# Designing a helical minibinder against a CutC family protein

A binding site made largely of loops poses a mixed chemical problem. Charged side chains of both signs stand close to aromatic rings, and stretches of exposed backbone offer hydrogen bonds that only a well-placed partner can use. The target here is a CutC family protein (PF03932) from Gammaproteobacteria, and the sequence shown may be one domain of it. The binder is a 91-residue helical minibinder. Both the structures and the binding effects described below are computed, not measured.

Target sequence: MKSKLEVCIDSISGLEACINGKADRIELCSSLELGGLTPSDELMKLASEVNIPCRVMIRPKKGSFEYSSGDLHQMFDDIDKARSYNFDGVVFGATLLNGELDQEFLGQLIRYSDGIKKTLHRAVDTIPKTIEAVEIAINLGFDTILSSGGYETVMEGLAVLKEMQQRASGRIEIMPGSGINPQNISEILSDCHFAWLHSSCSIHRQNRKITDSQTIKEIKTAINV

Starting design: MTLTPERRRALVDLLARIVDESKKVSEAEKKQFRIIHSIINRWFIQGTPEDREEALEGLEEFRERMIETGLASEEDLELVDEVIAYARSQR

Co-folded model of the target and the binder:
């Protein structure tokens, strides 16, 4: 069974690159330089017209994943907007001041997004023991965890990601993300099957990071080898 | 000034070890060190100026406490100092 590729984007040109590169799924964001925030309505509208499944980042502010009740209401509004476009799902994460996952807050978002798919994002990489997120996410009702194993990149956290996938035991998808490129795919997949991989598929061009359709194609080719 | 991924990983591992293994750190201090650990990971993942400043404050507190208790080796303190210097260089 071949792995699939989710590409995160924050621009119309990124959407075009996903179409040309035949990404299997898109994570819609804004401000990827800040880790990804809720996408603009314009990008959501355009993405809704493309025949590629999308999941929408629900993240109202940069910085910490600690949220107020006002943030919660904004996130509800953003989920409503994503739902109005019939996207595949939404992406969120939340932590308490003590560094653990905010299970009560997450539970409210899970209930509010009933009927669509839900990815728990890399807030899990900031908690003290990333492996503990697996059972929590399953119990809350996420279908996917996007993680680098508690380290900056997948290659550094690969051992933890394999442990997370073993703990998941088919109950939730562990999706590696951060620092995935055509050159490291075979090592990532060597001893453990990950059904989904996540990459920005970006290159630097004239002091800007842009989504690159050729990189998307190269990763998909590397997956099929 | 750069900070290699290996040195970043080493810092994350140091924080985890101190929290898990130390008997000289009170439960309140362990809670604070878990917060510092989370802030540093967020800084390494997202890299915002706000994350960096919070991480820098946490690292300075961590360093001071490690000296007071003798929990960290000289090599561990050099690592912490390297990361503090890196954070300051990014301002």
């Amino acid at each position: 069974m071949k792995s699939k590729l989710e590409v995160c984007i924050d621009s119309i040109s990124g959407l075009e690159a996903c179409i040309n590169g035949k990404a299997d799924r898109i994570e819609l964001c804004s401000s990827l330089e800040l880790g990804g925030l809720t996408p603009s309505d314009e990008l959501m509208k355009l993405a809704s017209e493309v025949n590629i499944p999308c999941r929408v980042m629900i993240r109202p502010k940069k910085g910490s994943f600690e949220y107020s009740s006002g943030d919660l209401h904004q996130m509800f509004d953003d989920i409503d907007k994503a739902r109005s476009y019939n996207f595949d799902g939404v992406v969120f994460g939340a932590t308490l001041l003590n560094g653990e996952l905010d299970q009560e807050f997450l539970g409210q978002l899970i209930r509010y997004s009933d009927g669509i798919k839900k990815t728990l994002h890399r807030a899990v990489d900031t908690i003290p023991k990333t492996i503990e997120a697996v059972e929590i996410a399953i119990n809350l009702g996420f279908d996917t965890i996007l993680s680098s194993g508690g380290y900056e990149t997948v290659m550094e956290g690969l051992a933890v990601l394999k442990e997370m996938q073993q703990r998941a035991s088919g109950r939730i998808e562990i999706m590696p993300g951060s620092g995935i490129n055509p050159q490291n795919i075979s090592e990532i997949l060597s001893d453990c099957h990950f059904a989904w991989l996540h990459s920005s598929c970006s290159i630097h061009r004239q002091n800007r990071k842009i989504t690159d359709s050729q990189t998307i194609k190269e990763i998909k080719t590397a997956i099929n080898v | 000034m750069t900070l290699t991924p290996e040195r970043r990983r080493a810092l994350v591992d140091l924080l985890a070890r101190i929290v898990d293994e130390s008997k000289k750190v009170s439960e309140a201090e362990k809670k604070q060190f878990r917060i510092i650990h989370s802030i540093i990971n967020r800084w390494f993942i997202q890299g915002t100026p706000e994350d960096r400043e919070e991480a820098l404050e946490g690292l300075e507190e961590f360093r001071e406490r490690m000296i007071e208790t003798g929990l960290a080796s000289e090599e561990d303190l050099e690592l912490v100092d390297e990361v503090i210097a890196y954070a300051r260089s990014q301002r």

On the target, the acidic residues Glu100, Asp125, Glu152 and Glu156 share the site with the basic residues Arg59, Lys62 and Arg122, while Phe65 and Tyr151 supply aromatic surface. The binder's helix 1 faces the region of Tyr151, Glu152 and Glu156. Helix 2 runs over the loops around Asn98, Thr126 and Phe65, and helix 3 reaches Lys62. Each variant below carries one mutation and is compared with the working design, the best found up to that point.

## 1. Isoleucine 45 to alanine

Mutating isoleucine 45 to alanine, in helix 2 of the binder, gives a large predicted loss, so the starting design remains the working design. Ile45 lies against the target's Arg122 and Asp125. With alanine, the model no longer places the binder reliably, so no new contacts can be read. The likely reason is lost bulk: alanine is too small to cover the same surface.

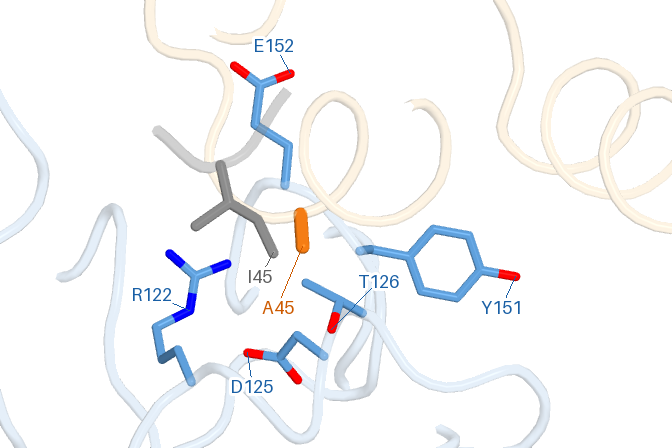
Isoleucine 45 to alanine, with the old side chain in gray, the new one in orange and target residues, including Arg122 and Asp125, in blue. Here and below, any dashes link polar atoms that lie close in one sampled model; the description keeps to bonds found in a majority of the models.

## 2. Isoleucine 35 to valine

The mutation of isoleucine 35 to valine, also in helix 2, leaves predicted binding about the same, and it is not carried forward. Ile35 touches the target's Leu97 and Asn98; Val35 keeps only Asn98. Valine is still branched and nonpolar, which may be why the smaller side chain costs so little.

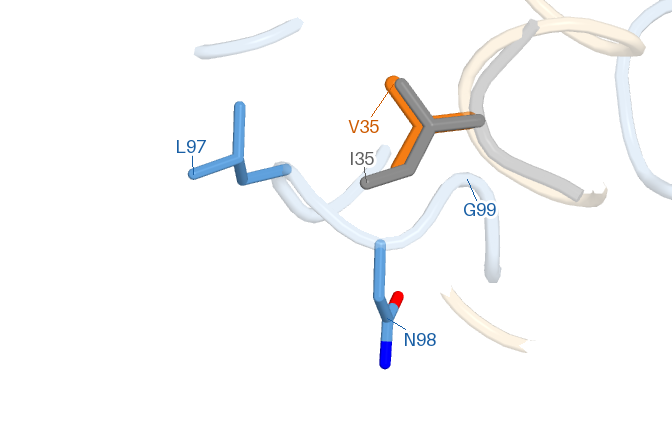
Isoleucine 35 to valine, beside target residues Leu97, Asn98 and Gly99.

## 3. Arginine 42 to leucine

With arginine 42 changed to leucine, the variant is predicted to destabilize the complex severely, and the working design stays as it was. Arg42, in helix 2, rests on the target's Ser64, Phe65 and Thr126. Leu42 leaves the complex without a trustworthy modelled arrangement. Leucine is nonpolar but shorter and uncharged, so greasiness alone apparently does not replace arginine here.

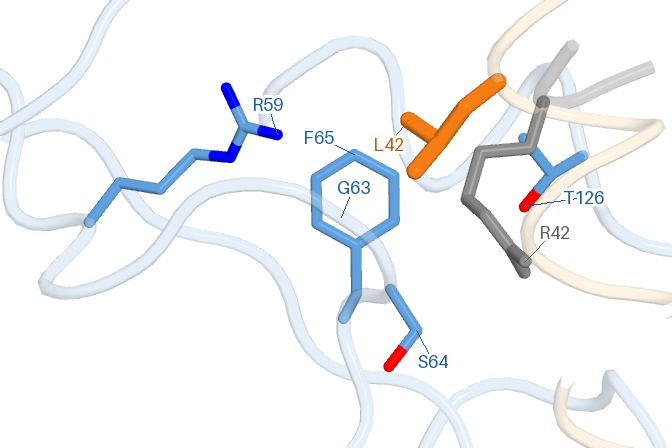
Arginine 42 to leucine, near target residues Ser64, Phe65 and Thr126.

## 4. Serine 38 to arginine

Replacing serine 38 with arginine, in the middle of helix 2, is expected to make a far weaker binder; the mutation is dropped. The side chain of Ser38 hydrogen-bonds to the backbone of the target's Thr126. In the variant the predicted pose becomes unreliable. Arginine is much larger than serine, and a position that holds a small side chain against the target probably cannot take it.

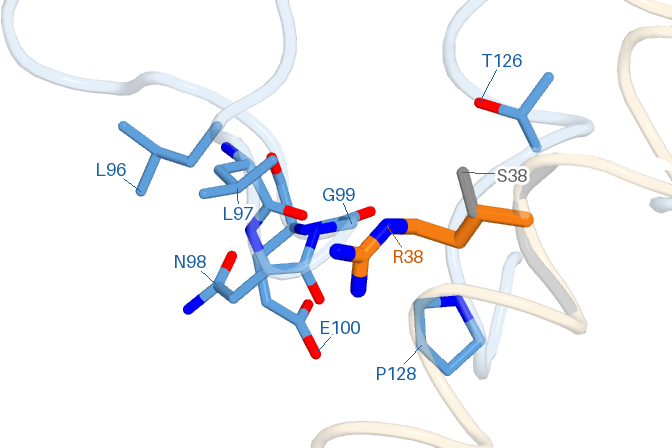
Serine 38 to arginine, laid onto the earlier design's pose, with target residues including Asn98, Thr126 and Pro128.

## 5. Glutamate 50 to tryptophan

The mutation of glutamate 50 to tryptophan, in helix 3, is predicted to diminish binding, so Glu50 is kept. Glu50 forms a salt bridge with the target's Lys62, whereas Trp50 merely lies against that lysine. Nearby, the binder's Gln46 loses its hydrogen bond to the backbone of Gly63, although Arg42 gains contact with the same glycine. Losing the pairing of opposite charges is a plausible cause, but the shift at Gln46 may contribute.

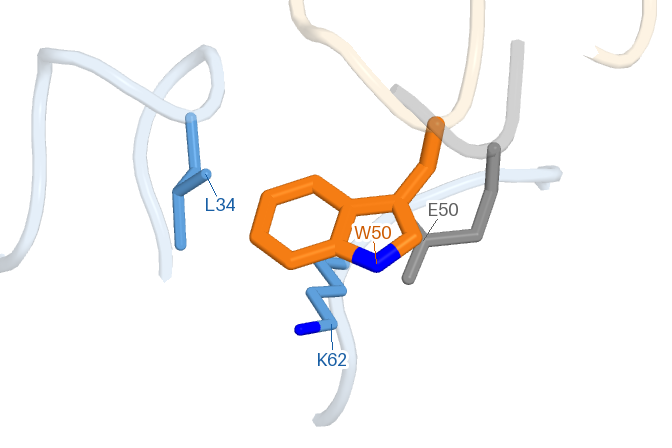
Glutamate 50 to tryptophan, with target residues Leu34 and Lys62.

## 6. Isoleucine 35 to alanine

Isoleucine 35 appears again, this time mutated to alanine, and the result is a predicted loss; the working design is unchanged. The isoleucine's contacts with Leu97 and Asn98 of the target cannot be traced in the variant, whose modelled pose is uncertain. Set beside the nearly neutral valine, this suggests that the position tolerates a modest loss of nonpolar bulk but not its near removal.

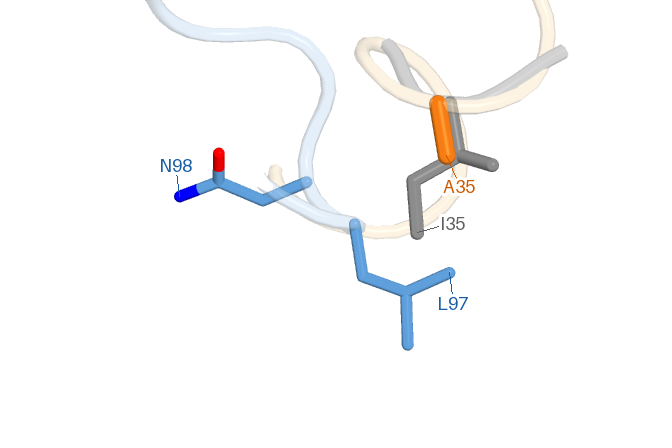
Isoleucine 35 to alanine, beside target residues Leu97 and Asn98.

## 7. Glutamate 6 to arginine

Swapping glutamate 6 for arginine, near the start of helix 1, is predicted to make almost no difference, and the mutation is not adopted. Glu6 comes only marginally near the target's Glu156, a residue of like charge. Arginine could in principle pair with that glutamate, yet Arg6 makes no lasting contact with the target. The binder's Asp13 does gain contact with Tyr151, with no clear benefit. A favorable charge probably counts for little when it does not engage its partner.

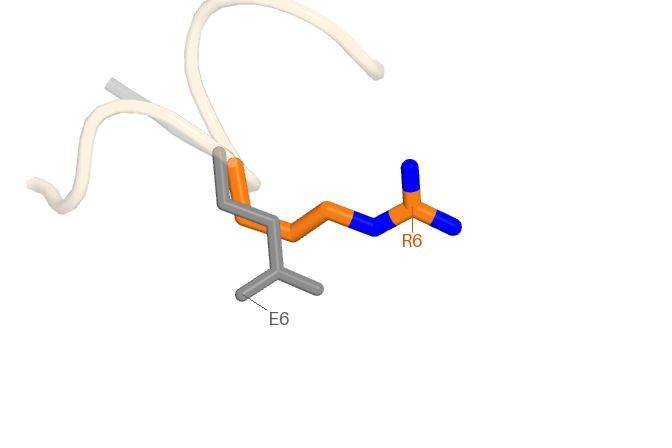
Glutamate 6 to arginine, with no target residue close enough to be drawn.

## 8. Serine 38 to glutamate

Serine 38 mutated to glutamate is another large predicted loss, and serine stays in the working design. Its hydrogen bond to the backbone of the target's Thr126 is again the contact at stake, and again the model finds no dependable pose. Arginine and glutamate carry opposite charges but are both larger than serine, so size is a simpler explanation than the sign of the charge.

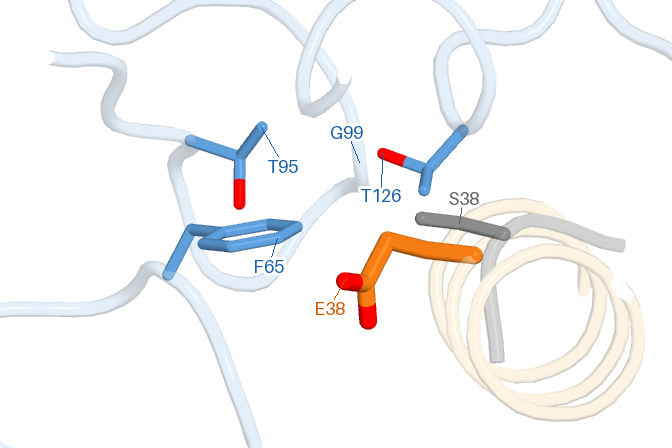
Serine 38 to glutamate, near target residues Phe65, Thr95, Gly99 and Thr126.

## 9. Valine 12 to serine

Changing valine 12 to serine, in helix 1, is predicted to destabilize the complex strongly; valine is retained. Val12 sits against the target's Tyr151, and the serine variant has no well-defined predicted placement. Serine is smaller and polar, so it probably makes a poorer neighbor for the aromatic ring.

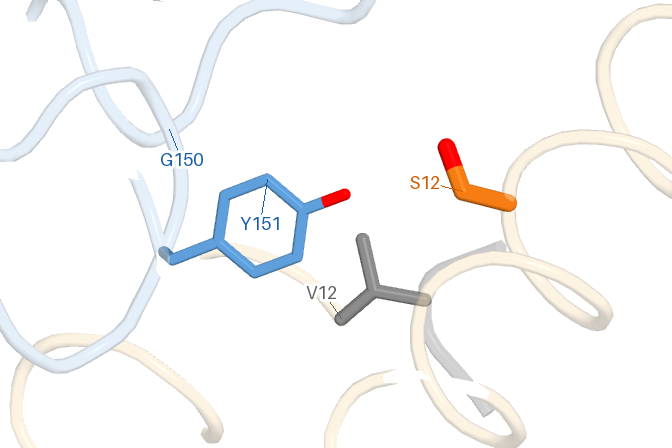
Valine 12 to serine, with target residues Gly150 and Tyr151.

## 10. Isoleucine 18 to alanine

Mutating isoleucine 18 to alanine, in helix 1, yields a predicted gain, and the variant becomes the new working design. Neither side chain has a steady contact with the target, so the benefit is not direct. Changes appear elsewhere in the binder: Arg8 adds a salt bridge with the target's Glu156, Arg34 forms one with Glu100, and Asn41 adds a hydrogen bond to the backbone of Gly150. These fit a better interface, but the contacts do not show how position 18 brings them about.

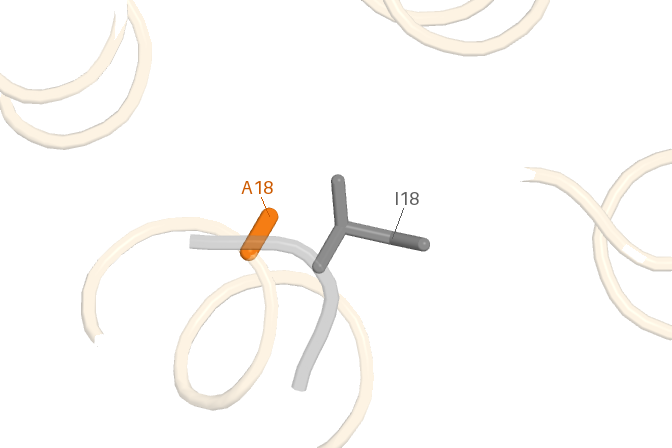
Isoleucine 18 to alanine, with no target residue close enough to be drawn.

## 11. Asparagine 41 to tyrosine

With asparagine 41 replaced by tyrosine, in helix 2, the variant is expected to be a much weaker binder, so the working design, now carrying Ala18, stands. The side chain of Asn41 hydrogen-bonds to the backbones of the target's Asp125 and Gly150 and lies against Thr126. No reliable pose emerges with Tyr41. The bulky aromatic ring likely does not fit where the compact amide did.

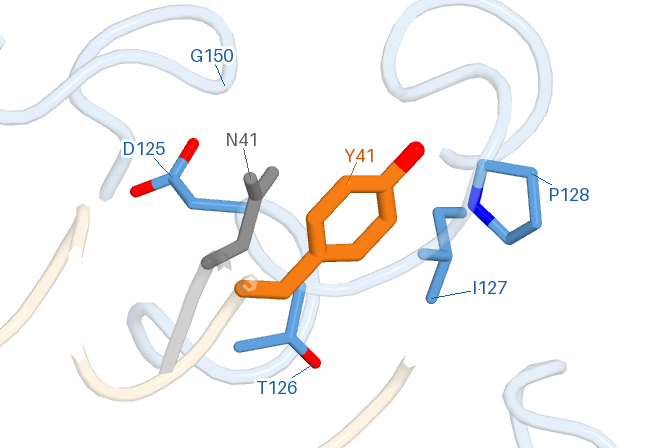
Asparagine 41 to tyrosine, among target residues Asp125, Thr126 and Gly150.

## 12. Glutamine 46 to threonine

The mutation of glutamine 46 to threonine, toward the end of helix 2, causes a large predicted loss and is set aside. Gln46 hydrogen-bonds to the side chain of the target's Arg59 and to the backbone of Gly63. Thr46 loses both and only grazes Glu33, while Arg42 of the binder gains contact with Phe65. Threonine is polar too, but shorter, and probably cannot reach the same partners.

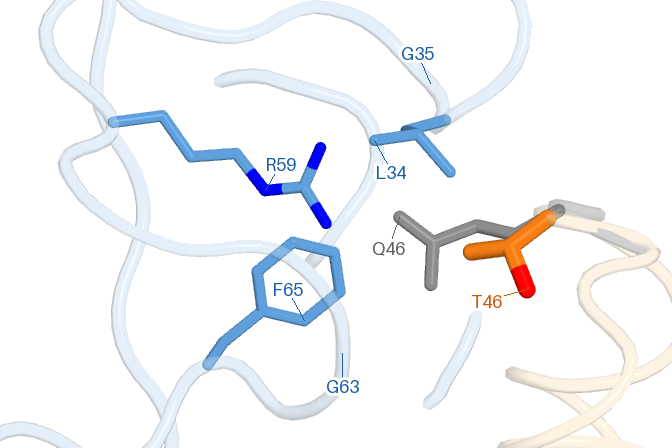
Glutamine 46 to threonine, near target residues Arg59, Gly63 and Phe65.

## 13. Arginine 8 to glutamine

Arginine 8 mutated to glutamine, in helix 1, is predicted to diminish binding, and arginine is kept. In the working design Arg8 forms salt bridges with both Glu152 and Glu156 of the target. Gln8 retains only a hydrogen bond to Glu152. A neutral side chain cannot supply the positive charge that this acidic pair appears to favor.

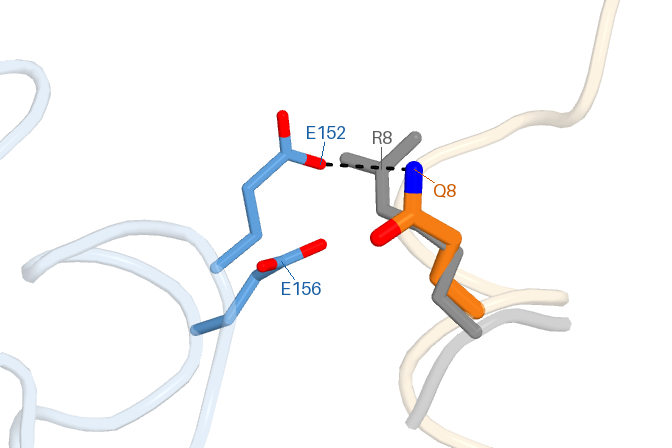
Arginine 8 to glutamine, with target residues Glu152 and Glu156.

## 14. Arginine 34 to glutamine

Exchanging arginine 34 for glutamine, in helix 2, is predicted to stabilize the complex, and the mutation joins Ala18 in the working design. Arg34 has a salt bridge with the target's Glu100 and touches Pro128. Gln34 gives up the salt bridge, keeps Pro128 and hydrogen-bonds to the backbone of Asn98. The salt bridge between Arg8 and Glu156 also disappears. The new hydrogen bond may help, but the contacts alone do not explain why the gain outweighs two lost charge pairs.

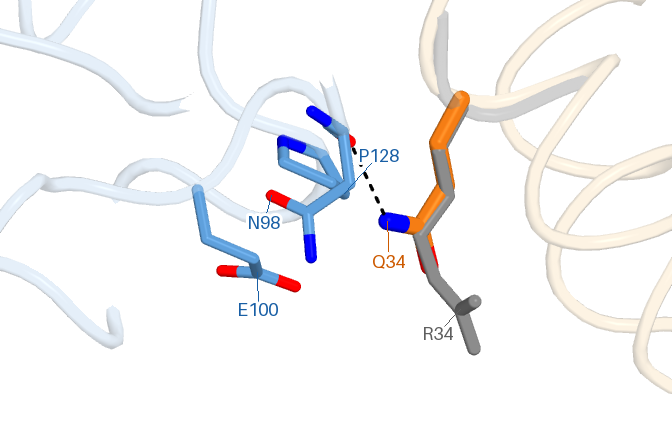
Arginine 34 to glutamine, beside target residues Asn98, Glu100 and Pro128.

## 15. Arginine 42 to alanine

Arginine 42 to alanine, tested with Ala18 and Gln34 present, is a large predicted loss; Arg42 remains. Its contacts are now with the target's Ser64 and Phe65, and the truncated variant gives no dependable pose. Alanine removes both the length and the charge of arginine, so this result cannot say which matters more.

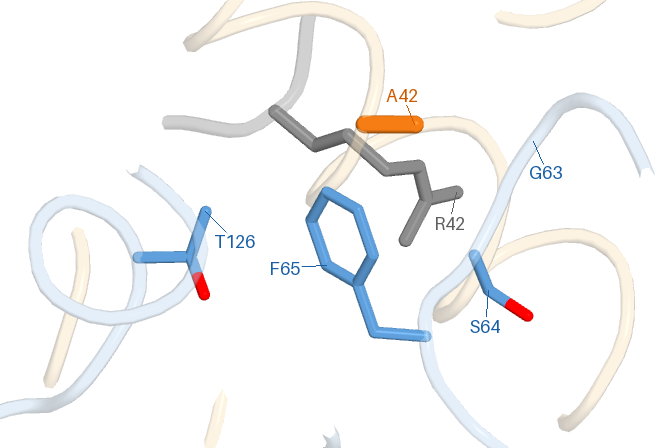
Arginine 42 to alanine, with target residues Ser64, Phe65 and Thr126.

## 16. Arginine 42 to leucine

Leucine at position 42, now tried in the updated background, is again predicted to destabilize the complex severely, and the working design does not change. As before, the contacts of Arg42 with Ser64 and Phe65 give way to an unreliable model. Since leucine restores some nonpolar bulk compared with alanine without rescuing the prediction, arginine's greater length or its charge probably matters.

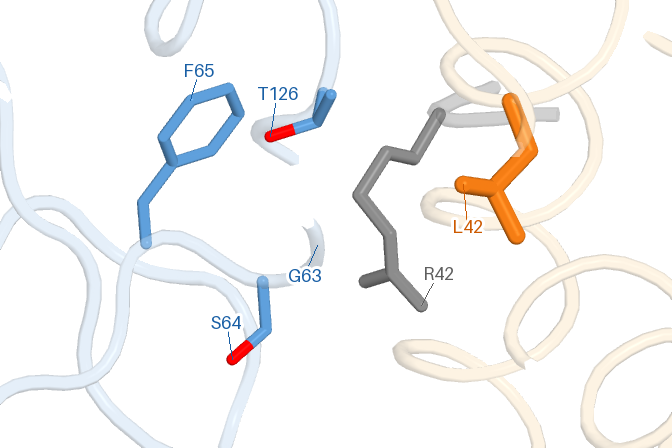
Arginine 42 to leucine, laid onto the earlier design's pose, with target residues Ser64, Phe65 and Thr126.

## 17. Lysine 31 to leucine

Mutating lysine 31 to leucine, in helix 2, is predicted to boost binding, and the variant becomes the working design. Lys31 has no steady contact with the target, while Leu31 rests against Asn98. Elsewhere, the binder's Arg8 regains its salt bridge with Glu156, Arg9 touches that same glutamate, and Ile45 reaches Thr126. Leucine's nonpolar side chain may settle more readily against the surface than a charged lysine, although the accompanying changes could share in the gain.

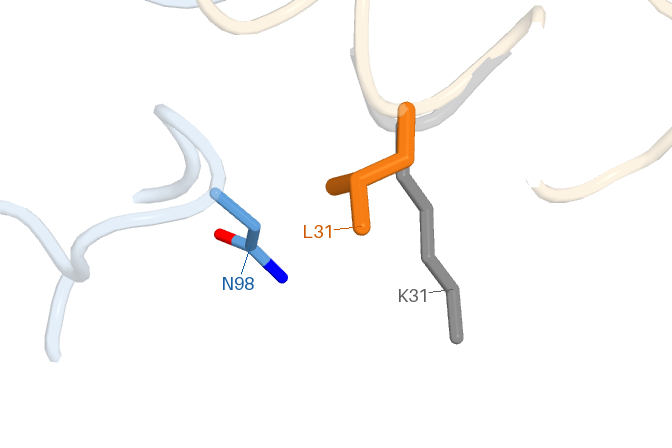
Lysine 31 to leucine, beside target residue Asn98.

## The resulting design

The best design carries three mutations, isoleucine 18 to alanine, arginine 34 to glutamine and lysine 31 to leucine, and is expected to be a far stronger binder than the starting design.

Final design: MTLTPERRRALVDLLARAVDESKKVSEAEKLQFQIIHSIINRWFIQGTPEDREEALEGLEEFRERMIETGLASEEDLELVDEVIAYARSQR

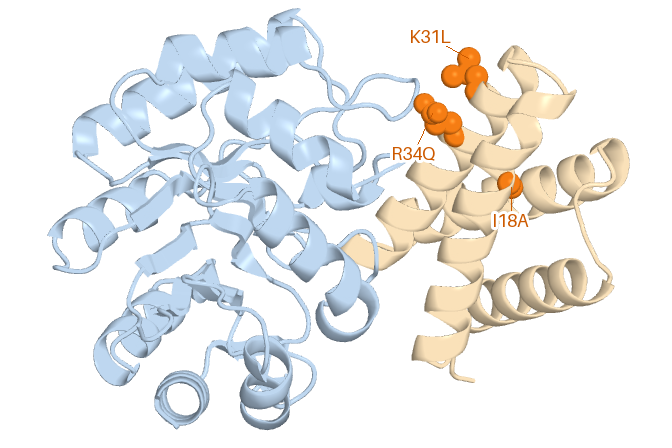
The whole final complex, with the target in pale blue, the binder in pale orange and the side chains that differ from the start as orange spheres.

## What this target wants from a binder

The predictions favor a binder whose helix 1 meets the acidic and aromatic patch and whose helix 2 fits closely over the loops. On helix 1, position 8 calls for a positive charge facing Glu152 and Glu156, and position 12 for a nonpolar side chain against Tyr151. Alanine is favored over isoleucine at position 18, for reasons the contacts leave open.

Helix 2 carries most of the sensitive positions. Position 38 favors a small serine and position 41 a compact asparagine, both hydrogen-bonding to target backbone. Position 46 favors glutamine, long enough to reach Arg59 and Gly63. Position 45 needs more nonpolar bulk than alanine offers; position 35 does too, though valine serves about as well as isoleucine. Arginine is strongly preferred over leucine and alanine at position 42. Glutamine at 34 and leucine at 31 are favored near Asn98, but other contacts shifted with each, so their local contributions remain uncertain. On helix 3, a negative charge at position 50 suits Lys62.

The predictions advise against large side chains at 38 and 41, shortened ones at 42, 45 and 46, and the loss of charge at 8 and 50. They also caution against judging a charge by its sign alone: arginine at position 6 finds no partner, and at 34 neutral glutamine is preferred to an arginine that has one.